Side-chain replacements in a minibinder against a PIN domain protein

The target was a PIN domain-containing protein from Alloscardovia omnicolens.

Target sequence: MPFSVFFDACSLYGEIYCDLFLTLAEERLYVPYCSQGVLDELRRVVKLNNPTADIDKRIEYMQNFFPDATITSYETLIDSMTCDEGDRHVLAAAHMSPAHTLVTSNVKDFPEVSLRNLPMSVKSPDDFLLDVLDINRAKVAQACFRRLKTYRNKPRTSEEYEQFWKFIPRILLMNYDLF

Starting binder sequence: SMTRAERNAEIRAELEAILAEAKELLAEVEEDLKEADGDFPKYYRAYIKFLKRMIAFVEKLIKRLS

Co-folded model of the target and the binder:
């Protein structure tokens, strides 16, 4: 059974990151989890900053392919978390999930002291992708190529280009000779 | 059960297929760049850069399996 991982909203915000995470999960390299609170935050941020994106359709796709991925019934744990108040729902939901890895762009928001007594480690999206690369280099290469192939004709204006490529996974930029 | 050599042969075949398709795609996008105007040259140059890096990575993986 592949390992479990919990994704914070910020880790799912970039389209390329989200596409890779979903593609790799479809290849069964790990089992993805999130929460309704994370999805609500993701929906708000995307609608505010990228209103032409159809985030509701993307969330529906995620839930259809991963029907058990959305963690519920964590609200009573929120007040027992000691990280920043706005992030407590994330850590509570992650703790309720099978995951022992929390993926977030805001690693500093989950200092080691806030993880005391929780079997949870925190990783950036880029560090997580490198961990997955070490598990199966061929499948990661396949996933990256599958995504690059779909991006050939998207986006078409300067604004669409800059918004789409704003968050580029480091794994696409790195010199693979170092691995 | 499959032997290590059989597993490597399957992985190699998958990587060779990716490599062939990626090189074909690279040639197509390089042609698109020659005809591009407006914002597209910046986009195609970035895309070509990522695709070349992917090709180099796949070539390294294949070499490690030989």
């Amino acid at each position: 059974m592949p390992f479990s991982v919990f994704f914070d909203a910020c880790s799912l915000y970039g389209e390329i990151y989200c596409d890779l995470f979903l593609t790799l999960a479809e290849e069964r390299l790990y089992v993805p989890y999130c929460s309704q609170g994370v999805l609500d935050e993701l929906r708000r941020v995307v609608k505010l900053n990228n209103p032409t994106a159809d985030i509701d359709k993307r969330i529906e796709y995620m839930q259809n392919f991963f029907p058990d991925a959305t963690i519920t019934s964590y609200e009573t744990l929120i007040d027992s978390m000691t990280c920043d108040e706005g992030d407590r729902h994330v850590l509570a939901a992650a703790h309720m999930s099978p995951a022992h890895t929390l993926v977030t762009s805001n690693v500093k928001d989950f200092p080691e002291v806030s993880l005391r007594n929780l079997p949870m480690s925190v990783k950036s999206p880029d560090d997580f992708l490198l961990d997955v690369l070490d598990i199966n280099r061929a499948k990661v290469a396949q996933a990256c190529f599958r995504r690059l192939k779909t991006y050939r004709n998207k986006p078409r204006t300067s604004e669409e280009y800059e918004q789409f490529w704003k968050f580029i996974p480091r794994i696409l930029l790195m010199n693979y000779d170092l691995f | 059960s499959m032997t290590r050599a059989e597993r490597n042969a399957e992985i190699r075949a998958e990587l060779e297929a990716i490599l062939a398709e990626a090189k074909e795609l690279l040639a197509e996008v390089e042609e698109d760049l020659k005809e591009a105007d407006g914002d597209f040259p910046k986009y195609y140059r970035a895309y070509i850069k990522f695709l070349k890096r992917m090709i180099a990575f796949v070539e390294k993986l294949i070499k490690r399996l030989s």

Nothing was measured in the laboratory; every structure and every effect on binding was a computed prediction.

The first variant carried Y47Q in the binder's second helix, and its predicted outcome against the starting design was a large loss. The tyrosine had hydrogen-bonded to the backbone of target L148 and lain against L148, Y151 and R152. Glutamine can form hydrogen bonds but has no ring to cover that surface, a plausible reason why the variant could not be placed reliably on the target.

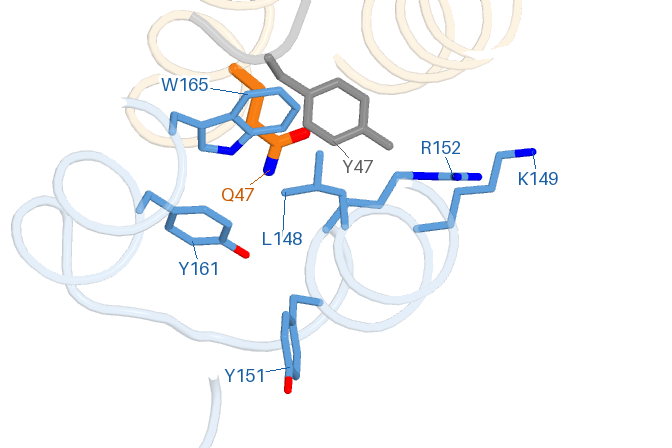
Y47Q near target L148, Y151 and R152, with the old side chain gray, the new one orange and target residues blue. These views use one predicted model apiece and draw its polar contacts as dashes; the discussion ignores those that don't recur across predictions.

Under E28Y, in the first helix, predicted binding was much worse. The glutamate had formed a salt bridge with target R152, which neutral tyrosine cannot do. No dependable binding mode emerged, suggesting that the charge pair mattered.

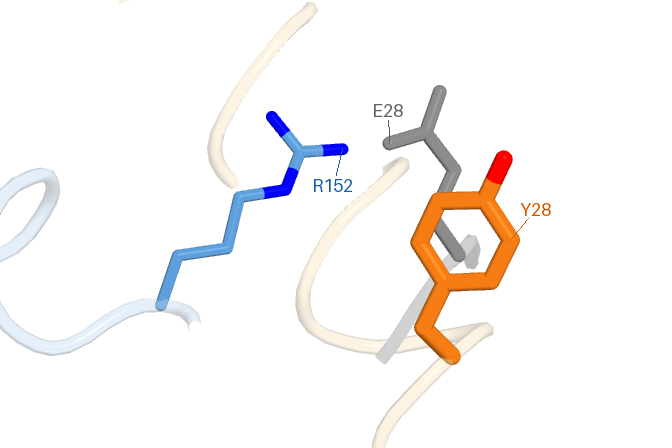
E28Y beside target R152.

What D39T with L61W did to predicted binding was reduce it sharply. Binder D39 had touched target S158 and hydrogen-bonded to its backbone, while L61, farther along the second helix, had rested on target R137. Losing the carboxylate or crowding in a tryptophan could each have hurt, but the modelled complex was too uncertain to say.

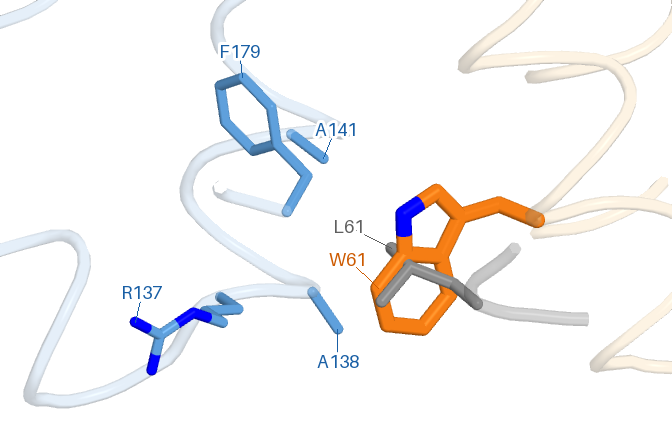
L61W among target R137, A138, A141 and F179.

For E21M with L61G, the computed call was worse. Methionine kept the glutamate's contact with target F145 but gave up its salt bridge to K149. Glycine, which also tends to weaken helices, left R137 and only grazed L173, L178 and F179. The binder shifted, bringing its I11 and E14 to target Y176 while its Y43 lost target Y161. Either replacement could have been responsible.

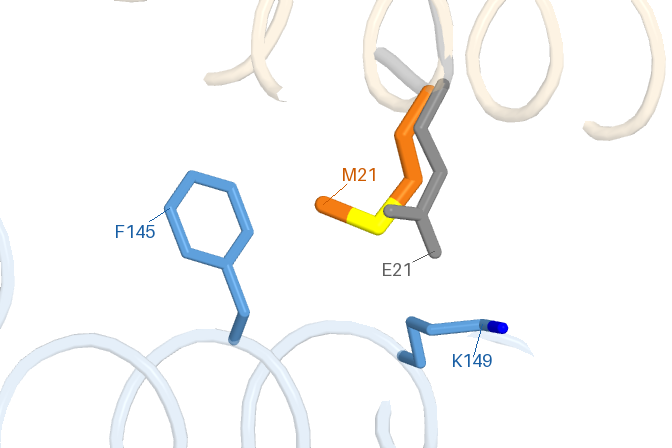
E21M near target F145 and K149, with the old binder laid onto the new pose.

The predicted outcome for E28H with V29R was a large loss against the incumbent, still the starting design. Histidine made no lasting target contact, and the arginine hydrogen-bonded to the backbone of target R152, a residue the valine had leaned on. The salt bridges from binder E28 and D32 to R152 both disappeared, as did its contacts with binder L25 and Y47. Removing an acid and adding a base beside a target arginine probably disrupted the whole cluster.

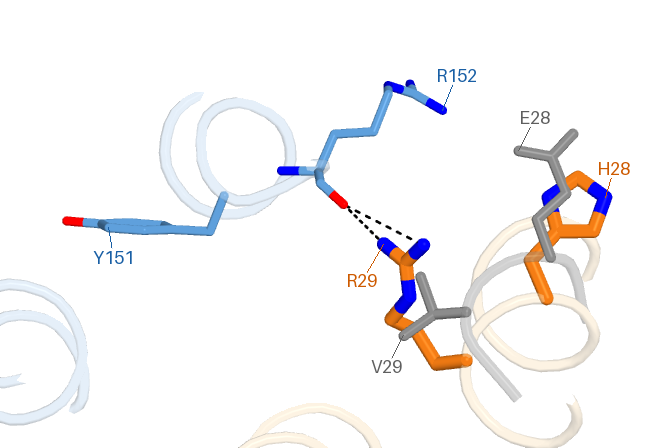
V29R and E28H near target Y151 and R152.

Under F40H, modelled binding was essentially unaffected. The phenylalanine had lain against target R156, which histidine only brushed, and binder D39 gained a hydrogen bond to target S158. Either the ring contact was worth little or the new bond offset it. The incumbent stayed.

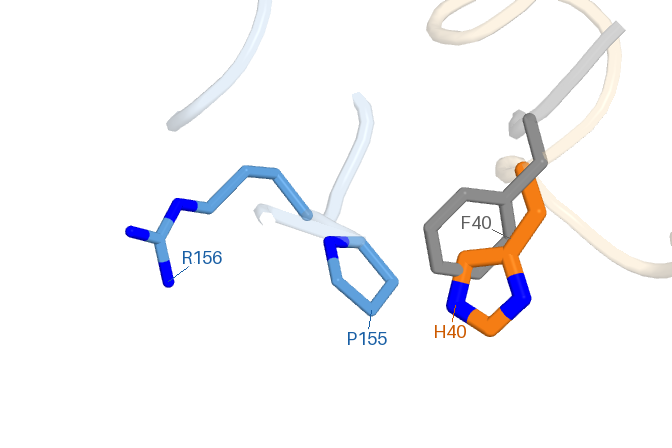
F40H beside target P155 and R156.

What F50V with K60R did to predicted binding was improve it. Binder F50 had reached target L148, W165, I168 and L173; the smaller valine kept L148 and met L172. At position 60, a salt bridge to target D177 gave way to arginine lying along D177 and F179 and hydrogen-bonding to their backbones, while binder R64 lost its own bond to F179. Arginine's several hydrogen-bond donors may have suited that stretch, but neither replacement was tested alone. Both were carried forward in the new incumbent.

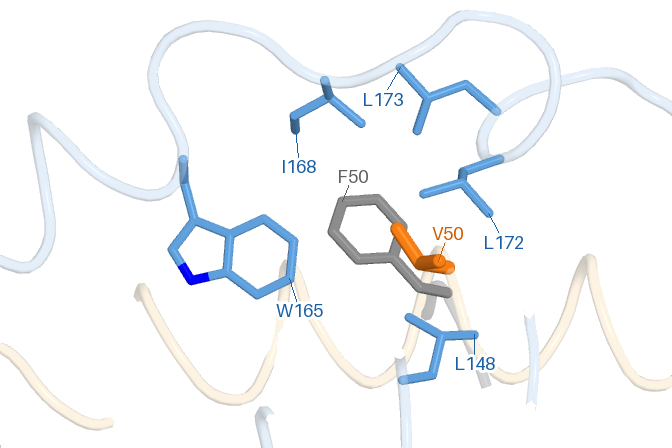
F50V among target L148, W165, I168, L172 and L173.

For L51K with F57N, the computed call was far worse. Binder L51 had touched target F145, and F57 had sat against L133, A141 and Y176. No trustworthy placement was found, as might be expected when two hydrophobic side chains facing a largely nonpolar surface both become polar.

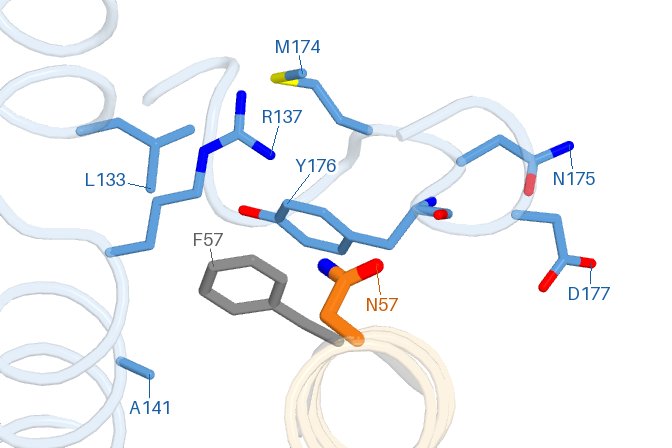
F57N near target L133, A141 and Y176, with the variant laid onto the earlier design's pose.

The predicted outcome for M54F, relative to the incumbent, was a gain. Phenylalanine met the same target residues as methionine, A141, C144, F145 and L148, so its larger, more rigid side chain probably filled that hydrophobic patch better. The first helix also settled differently, with binder I11 and L15 reaching target R137 and I18 reaching A141, while binder V50 eased away from target L148 and D39 from S158. M54F joined the incumbent.

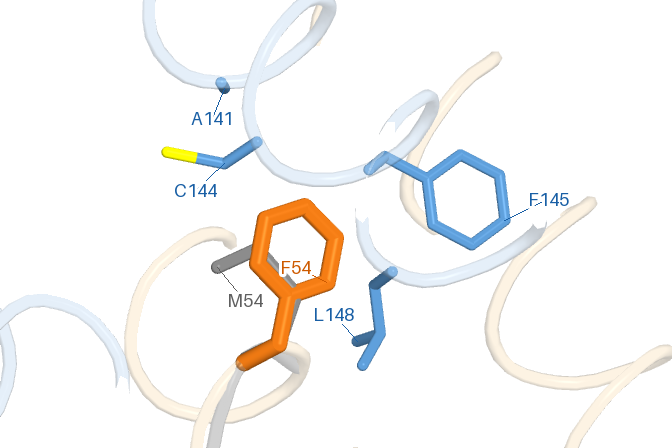
M54F against target A141, C144, F145 and L148, with the old binder laid onto the new pose.

Under Y43M, predicted binding was about unchanged. In the incumbent, the tyrosine lay on target loop residues P155 and R156. Methionine instead met Y161, with a hydrogen bond involving backbone, and binder D39 regained target S158 as L15 lost R137. This looked like an even trade, and it was not kept.

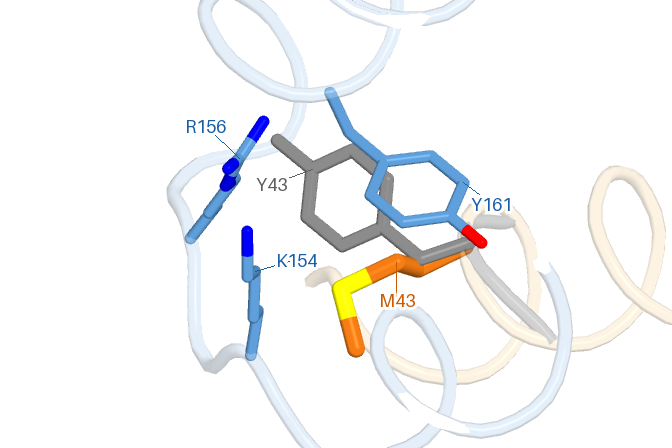
Y43M near target K154, R156 and Y161, with the old binder laid onto the new pose.

What E21Y with L61Y did to predicted binding was reduce it greatly. Binder E21 had touched target F145 and paired with K149, and L61 by then sat against L133 and R137. The variant found no convincing placement. A lost salt bridge and an oversized ring were both possible causes; every variant that altered L61 fared poorly, but each also carried another replacement.

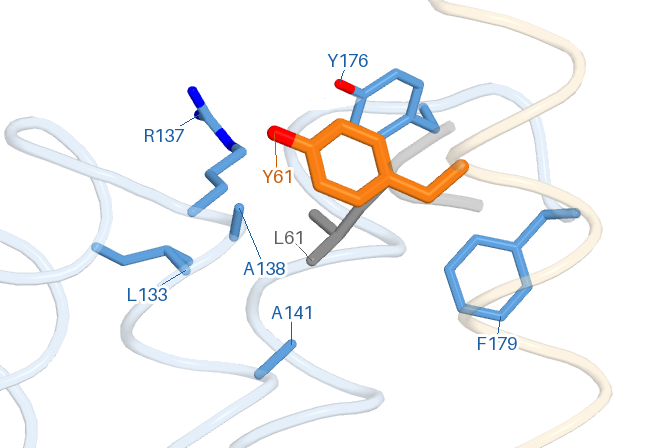
L61Y among target L133, R137, A138, Y176 and F179.

For E28D with K63R, the computed call was worse. Aspartate kept the charge but, being a methylene shorter, scarcely reached target R152. Neither lysine nor arginine at binder position 63 engaged the target steadily, so the lost salt bridge was the likelier cause, consistent with the tyrosine and histidine variants at 28.

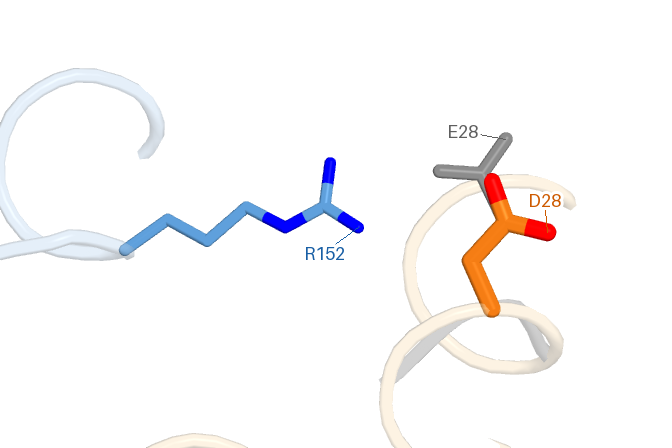
E28D beside target R152.

The predicted outcome for A46K was a wash. Lysine kept the alanine's contact with target Y161 and extended to W165, presumably through its aliphatic stem, and binder L61 picked up target F179. The added contacts brought no evident benefit, and alanine stayed.

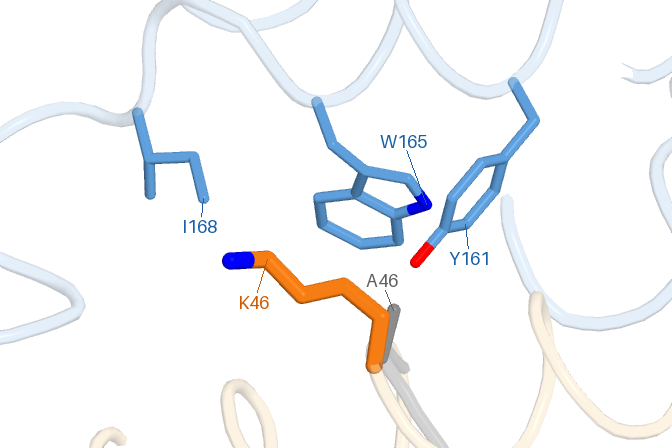
A46K near target Y161, W165 and I168, with the old binder laid onto the new pose.

Under Y44K with F57M, modelled binding was much the same. Binder Y44 had only skimmed target R152, whereas lysine hydrogen-bonded to N153. Methionine at 57 held on to target I171 but lost L133. Unlike the earlier asparagine, it kept the position hydrophobic, which may explain the tolerance, although the lysine could have masked a cost. Neither was kept.

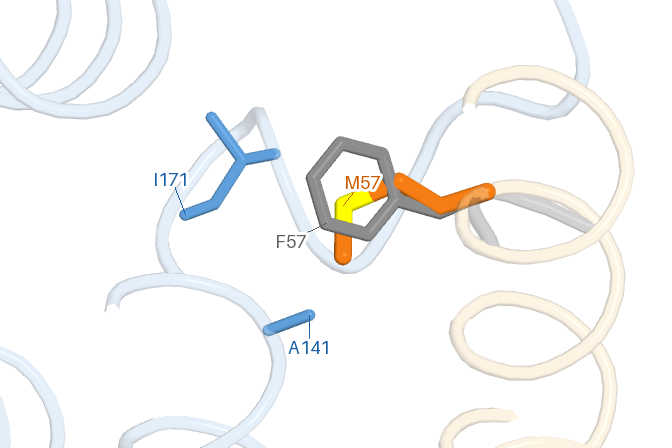
F57M near target A141 and I171, with the old binder laid onto the new pose.

What V50A with R60E did to predicted binding was reduce it. Binder V50 had been only just within reach of target L148, and alanine met Y161 and W165 instead. R60, by then resting on target Y176, became a glutamate against L172. New contacts appeared, including binder Y44 to target N153 and L51 to L148, so the contacts did not readily explain the loss. Reversing the charge near target D177 may have contributed.

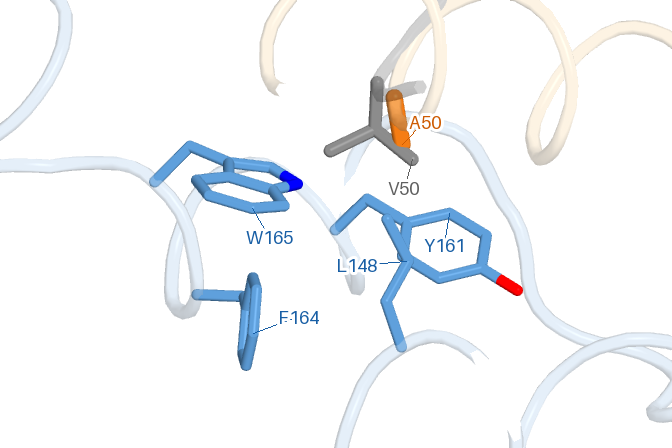
V50A among target L148, Y161, F164 and W165.

The best design overall carried F50V, M54F and K60R. It was predicted to bind far better than the start, with a confidently modelled interface.

Final binder sequence: SMTRAERNAEIRAELEAILAEAKELLAEVEEDLKEADGDFPKYYRAYIKVLKRFIAFVERLIKRLS

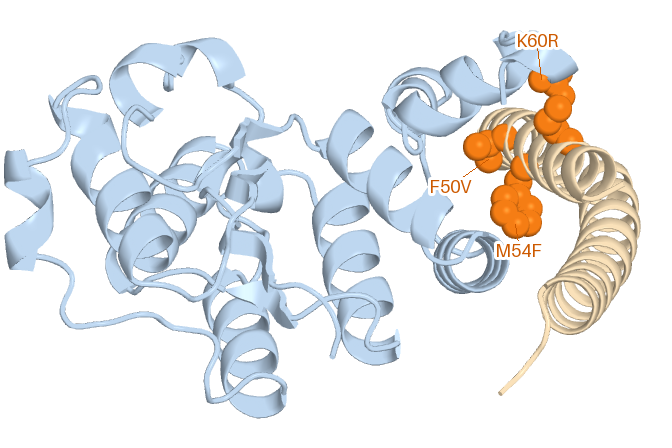
The whole final complex, with the target pale blue, the binder pale orange and side chains that differ from the start as orange spheres.

The predictions favored a hydrophobic centre flanked by charge pairs. Binder position 54 did better with phenylalanine than methionine against target A141, C144, F145 and L148, while binder I18, A22 and L25 also covered F145. Tyrosine was favored at 47, combining a ring with a hydrogen bond to the backbone of target L148. Target R152 called for a full-length glutamate at binder 28, supported by D32, and binder E21 supplied a partner for target K149.

On the evidence of paired replacements, the predictions also favored a hydrophobic residue at binder 57, leucine at 61, and valine at 50 together with arginine at 60. Binder positions 40, 43, 44 and 46 accepted the alternatives tried. The changes to avoid were shortening or neutralizing E28, removing the ring at 47 and, less certainly, putting a base at 29, an acid at 60, polar side chains at 51 and 57, or glycine or a bulky aromatic at 61.